# Tuning a minibinder against a DUF3168 domain-containing protein

The target is a DUF3168 domain-containing protein from Rhizorhabdus.

Target sequence: MEEWLRAKMLASAGITAIAGNHVDWGLRPAGDQMPGIGLTVISNPLARRMTGKPTWRDARVQADCWATTPGEAIRLGRAIEDQFEGLRETVDGKKYRVFVIDADGKTEPDAARIAHRAQVDLRISYQV

Starting binder: QSRRARIYAALGLSDRKWSDILEAAIDKEHGDENGPFKDVALKYVNEALKKAEELQKKENSDTVRRIKKRLEVLKKALQ

The predicted pose of the binder on its target:
């Protein structure tokens, strides 16, 4: 799932037009490459109902969209929404389905960096 | 409180209704095709879409448009 999500973002013209290749899992590097996306797995449980095969997981992923202006952070978040809202894809026989749960344009100044953050929360249902 | 949360409330989508819709769509994707839960989720989505169309007449913002699209995606996922 993690490799698929990052690769999908890097293949998106809308996302890369703003963030370039600055899409990373976990804490953002100390180098402060902005605009950029930090990805965090909030949870990744097995599906509640596991009747039948294949096995599914239901991940919640938070995408933090960082930029030097509030408008750019929000536009990056919108590019993620445009790419992933309702996305269905099969890769190597494994199904992926994405719903956008939330896309709050909360901009928060980082006291250390003069940076703005917008969040997009994704529900990623995928076969393992 | 986010702008989206206020718009969801204006559309009659409590946190519980929203959760019911999302879980029904995911159950459908996993192959759990039939149940009264799907029909209730479709009812909630259809009611919210009607309200979203009315809200759009007064406020055709990007936020309203995106929430309406999200509801349309969920409706399709439930059908």
């Amino acid at each position: 799932m993690e490799e698929w999500l990052r690769a999908k973002m890097l293949a998106s013209a809308g996302i890369t037009a703003i963030a370039g290749n600055h899409v990373d899992w976990g804490l953002r590097p100390a180098g402060d490459q902005m605009p950029g996306i930090g990805l965090t797995v909030i949870s990744n449980p097995l599906a509640r109902r596991m009747t039948g095969k294949p096995t599914w997981r239901d991940a919640r992923v938070q995408a933090d969209c960082w930029a030097t202006t509030p408008g750019e952070a929000i536009r990056l978040g919108r590019a993620i929404e445009d790419q992933f809202e309702g996305l269905r894809e099969t890769v190597d026989g494994k199904k992926y389905r994405v719903f956008v749960i939330d896309a709050d344009g909360k901009t928060e100044p980082d006291a250390a960096r003069i940076a703005h953050r917008a969040q997009v929360d994704l529900r990623i249902s995928y076969q393992v | 409180q986010s702008r989206r949360a206020r718009i969801y409330a204006a559309l009659g989508l409590s946190d519980r209704k929203w959760s019911d819709i999302l879980e029904a769509a995911i159950d459908k994707e996993h192959g759990d095709e039939n149940g009264p839960f799907k029909d209730v989720a479709l009812k909630y989505v259809n009611e919210a879409l009607k309200k979203a169309e009315e809200l759009q007449k007064k406020e055709n913002s990007d936020t309203v448009r995106r929430i309406k699209k999200r509801l349309e995606v969920l409706k399709k996922a439930l059908q």

The structures are models, and every effect on binding comes from a computed interface score rather than an experiment.

## Helices 2 and 4

The first swap is A25L, in the binder's helix 2, where Ala25 rests against the target's Phe99. The mutant is a far poorer predicted binder than the parent sequence, and no reliable complex emerges. Leucine suits an aromatic neighbor chemically, so the likely problem is lack of room.

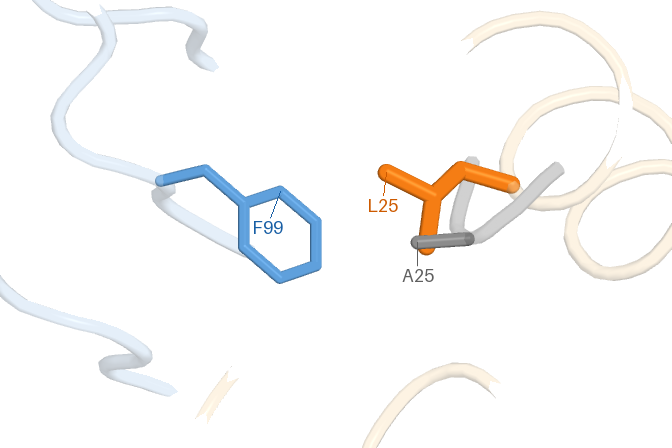
A25L overlaid on the parent's pose beside Phe99, with the old side chain gray, the new one orange and target residues blue. Here and below, any dashes link polar atoms that lie close in one sampled model; the text goes by what most predictions agree on, which may be fewer bonds.

R66Y changes a helix 4 arginine that forms salt bridges with the target's Glu81 and Asp82 while lying against the like-charged Arg78. The calculation strongly disfavors it, and the binder finds no convincing position. Tyrosine removes the possible repulsion, but the two salt bridges probably matter more.

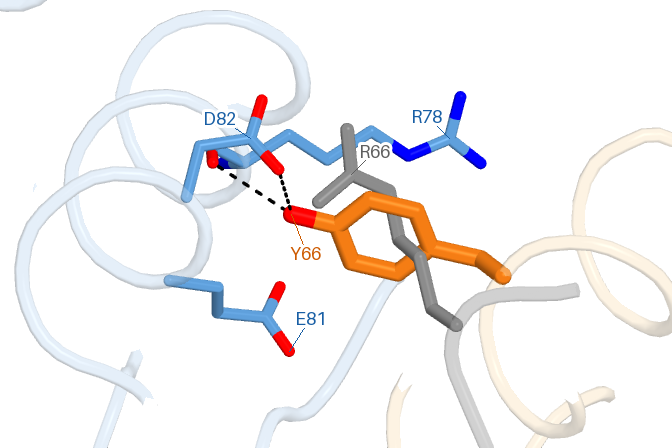
R66Y with the target's Arg78, Glu81 and Asp82.

A25G/R66Q alters both the Phe99 contact and that acid-binding arginine. It is predicted to bind much more weakly, with no dependable docking. Glycine gives up packing and helix stability, while glutamine lacks charge, so either could be responsible.

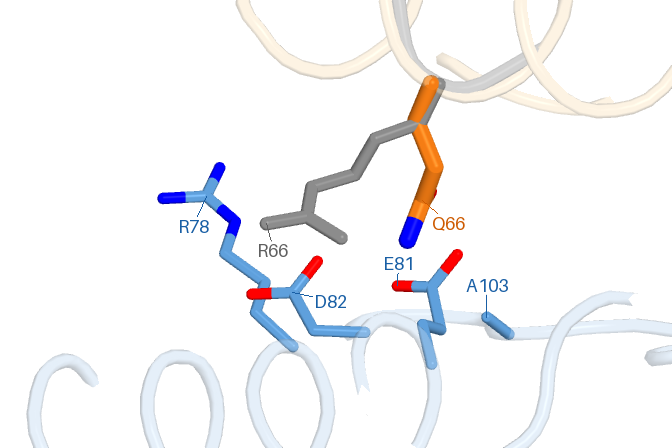
R66Q overlaid on the parent's pose, with the target's Arg78, Glu81, Asp82 and Ala103.

E23Y/D62T replaces two binder acids: Glu23 pairs with the target's Arg123, and Asp62 lies against and pairs with its Arg78. The mutant is far inferior by the score, and its placement is uncertain. Removing a salt bridge from each helix is a plausible cause, though their shares cannot be separated.

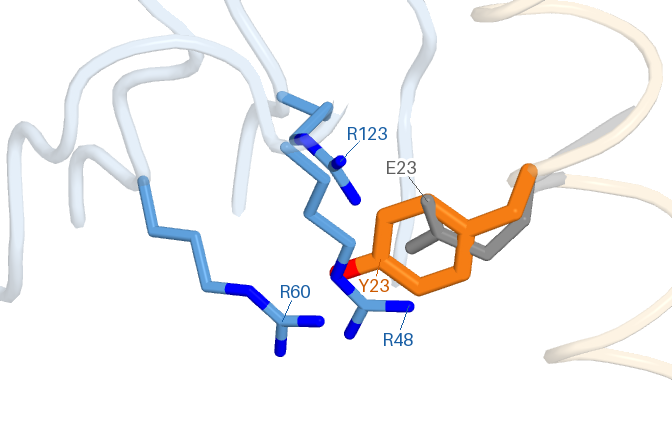
E23Y overlaid on the parent's pose, with the target's Arg48, Arg60 and Arg123.

E23S/R66Q puts neutral polar residues where the binder pairs with Arg123, Glu81 and Asp82. This is expected to hurt badly, and the model settles on no clear arrangement. Hydrogen-bonding groups seem unable to replace both charges at once.

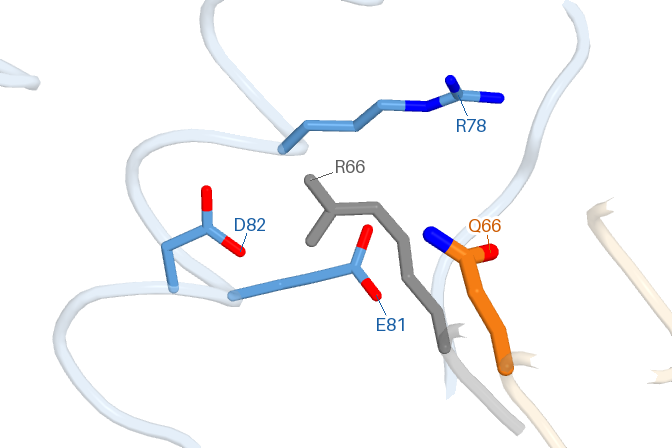
R66Q beside the target's Arg78, Glu81 and Asp82.

E23I changes only the partner of the target's Arg123. The mutant is a poorer predicted binder. Ile23 makes no lasting contact with the target, although binder Glu29 now leans on Phe99. The lost salt bridge probably explains the drop, and may account for part of the larger drops in the Glu23 double mutants.

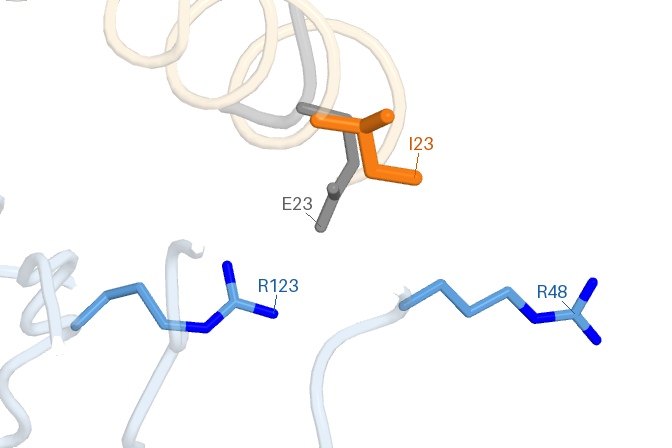
E23I with the target's Arg48 and Arg123.

## Helix 1 and the surface around Phe99

R4Q/A77V combines swaps in helices 1 and 4. Arg4 pairs with the target's Glu81, touches Ala103 and hydrogen-bonds to its backbone, while Ala77 sits on Phe99. The calculation disfavors the pair.

Gln4 keeps the Ala103 contacts but loses the salt bridge, and Val77 still meets Phe99. Elsewhere, binder Tyr8 gains a hydrogen bond to the Ile101 backbone, and Lys69 and Val73 reach Glu85 and Gly86, respectively. However, Leu22 leaves Phe99, and Arg70 loses its hydrogen bond to the Val100 backbone. The missing charge or the bulkier valine could be behind the decline.

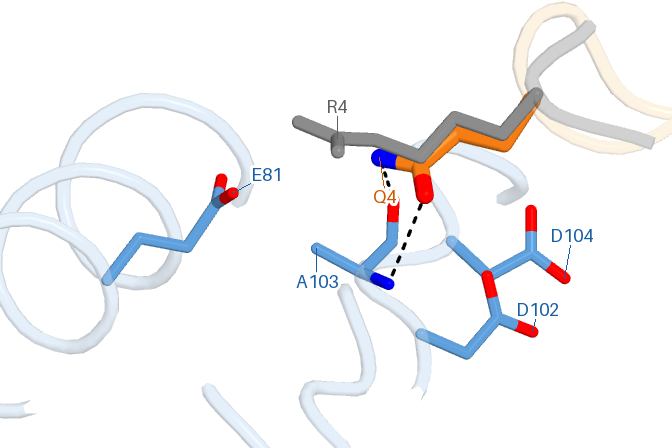
R4Q with the target's Glu81, Asp102, Ala103 and Asp104.

L22R replaces a helix 2 leucine that covers the target's Phe99 and Ile101. It is predicted to bind more weakly. Arg22 still touches Ile101 and hydrogen-bonds to its backbone, but leaves Phe99. Binder Glu29 gains contact with Phe99, and Val73 with Glu85. These additions apparently cannot make up for leucine's nonpolar fit.

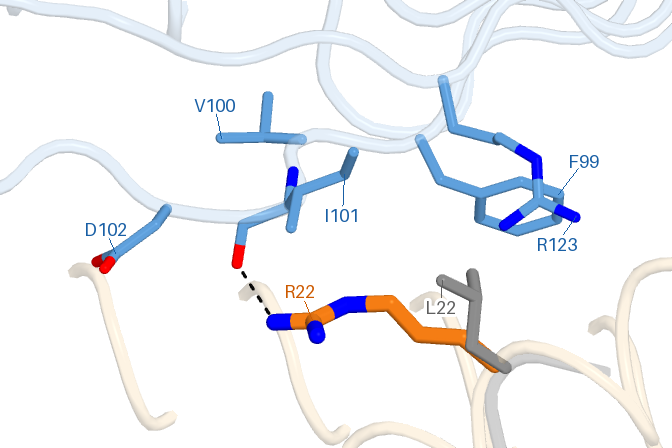
L22R with the target's Phe99, Val100, Ile101, Asp102 and Arg123.

A25K puts a long, charged side chain in place of the methyl group against Phe99. This mutant is much inferior by the score and yields no trustworthy complex. As with leucine, crowding is a reasonable explanation, perhaps worsened by the target's nearby Arg88.

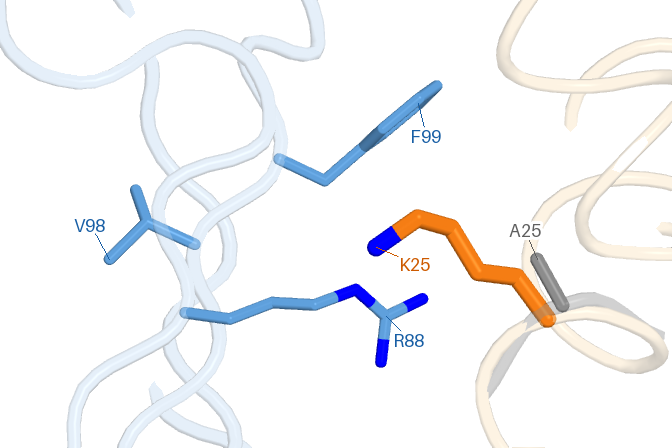
A25K beside the target's Arg88, Val98 and Phe99.

## The end of helix 2, the loop and helix 1

In I26V/H30M, the outgoing Ile26 touches the target's Phe99 and Arg123, while His30 rests on Trp56 and hydrogen-bonds to Ser125. The calculation favors this mutant, and it becomes the parent sequence.

Val26 keeps both contacts and adds Trp56. Met30 gives up the hydrogen bond but spreads across Trp56, Lys95, Arg97, Ser125 and Tyr126. Binder Glu29 gains a backbone hydrogen bond to Lys95 and contact with Phe99, while Arg4 switches from Glu81 to Asp102. Flexible methionine may fill this surface better than a rigid ring, and the smaller valine may let the helix settle, but neither swap is tested alone.

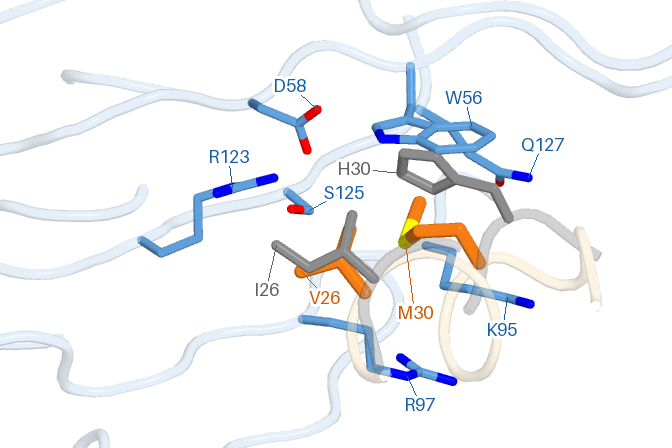
I26V/H30M with the target's Trp56, Asp58, Lys95, Arg97, Arg123, Ser125 and Gln127.

E29K reverses the charge of a binder residue that pairs with Arg88 and Arg97, lies against Arg97 and Phe99, and makes that backbone bond to Lys95. The swap is expected to hurt severely, and no credible binding mode remains. Lysine presumably turns attraction to the arginines into repulsion.

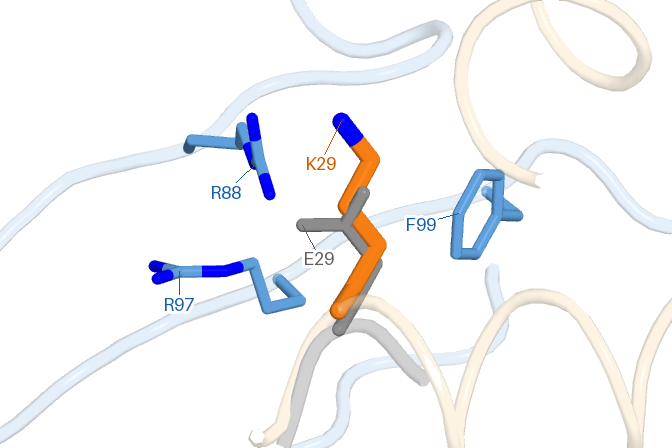
E29K facing the target's Arg88, Arg97 and Phe99.

R4K shortens the binder side chain that now touches and pairs with the target's Asp102. Predicted binding is about the same, so the parent keeps Arg4. Lys4 preserves the salt bridge, while binder Gln1 gains a hydrogen bond to Asp104 and Lys69 pairs with Asp82. Either positive residue seems adequate here.

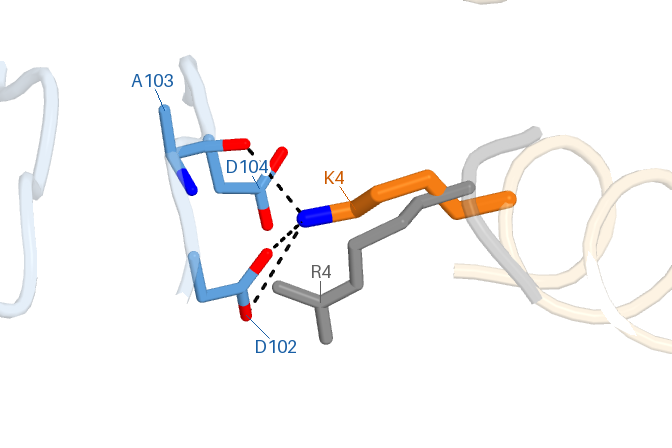
R4K with the target's Asp102, Ala103 and Asp104.

D32I changes a binder loop residue that pairs with Arg49 in the starting design but rests on Trp56 in the current parent. The result is a far poorer predicted binder. Ile32 holds no consistent target contact, and the binder shifts: Glu29 loses its bond to Lys95, and Met30 leaves Lys95 and Arg97. Aspartate may support a loop shape that positions these neighbors, which branched isoleucine could disturb.

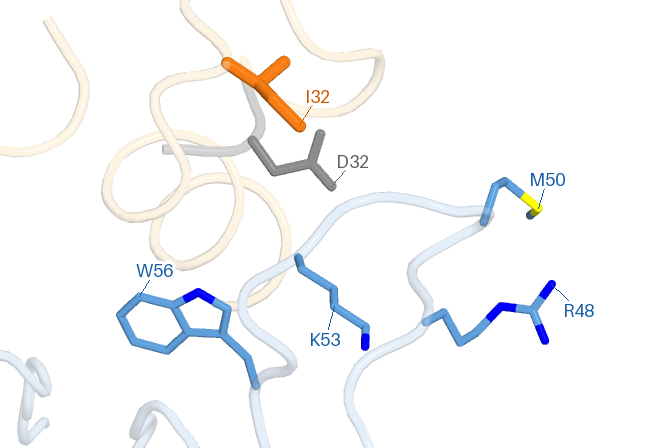
D32I with the target's Arg48, Met50, Lys53 and Trp56.

## Back to helices 4 and 2

K69R replaces a helix 4 lysine that only grazes the target's Asp82 and Glu85. It is predicted to bind more tightly and joins I26V/H30M in the parent sequence. Arg69 forms salt bridges with both acids. Since the charge is unchanged, the gain probably comes from arginine's longer reach and broad guanidinium group.

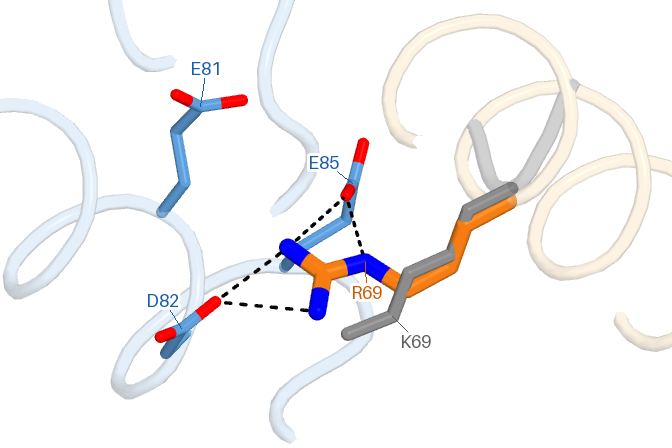
K69R with the target's Glu81, Asp82 and Glu85.

A25L/A77V enlarges both binder alanines that touch Phe99. The calculation heavily disfavors it, leaving the binder's position unresolved. Crowding around the ring is likely, although this pair cannot show what valine contributes.

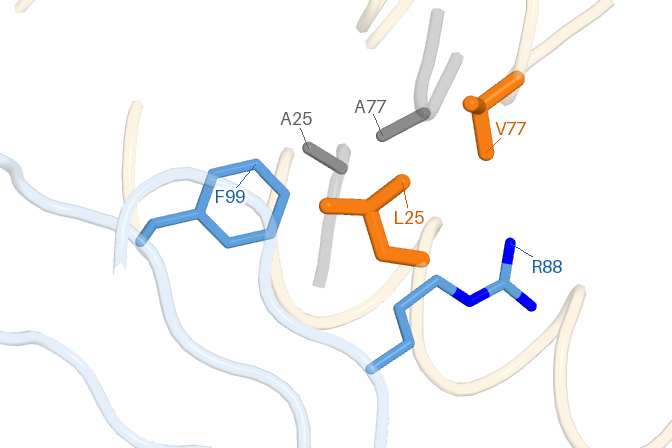
A25L/A77V beside the target's Arg88 and Phe99.

A25L alone, now in the updated parent, again replaces the methyl group on Phe99. It is predicted to bind far more weakly, with no reliable complex. Leucine is therefore enough to explain the preceding result, and the retained swaps do not seem to have made room for it.

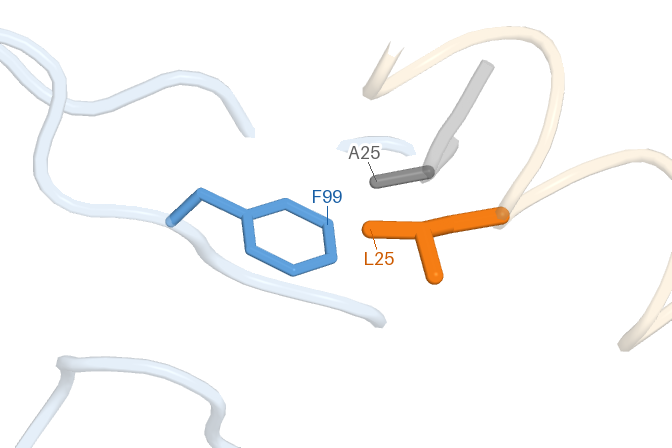
A25L against the target's Phe99.

## What the target wants

The best design carries I26V/H30M/K69R. It is far superior to the start by the score, and its interface is modelled with confidence.

Final binder: QSRRARIYAALGLSDRKWSDILEAAVDKEMGDENGPFKDVALKYVNEALKKAEELQKKENSDTVRRIKRRLEVLKKALQ

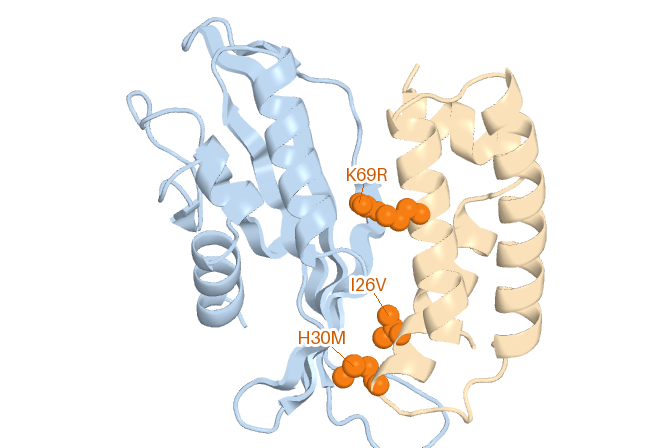
The final complex, with the target pale blue, the binder pale orange and the changed side chains as orange spheres.

The predictions favor a close nonpolar fit around the target's Phe99, supplied by binder Leu22, Ala25, Val26, Val73, Leu74 and Ala77, with Trp18 and Leu22 covering Ile101. Position 25 appears to need a small side chain, and position 22 prefers leucine to arginine. Val26 and Met30 are favored as a pair, with methionine reaching across the surface by Trp56.

Around that core, the calculation favors complementary charges. Helix 2 offers acids: Glu23 to Arg123, Glu29 to Arg88 and Arg97, and Asp27, untested, to Arg49. Helix 4 offers Arg66, Arg69 and the untested Arg70 to the target's Glu81, Asp82 and Glu85, while Asp62 pairs with Arg78. Position 4 accepts arginine or lysine opposite Asp102.

The swaps to avoid, on these predictions, are those that add bulk at 25, remove the charge at 23 or 66, reverse it at 29, or put isoleucine in place of the loop's Asp32.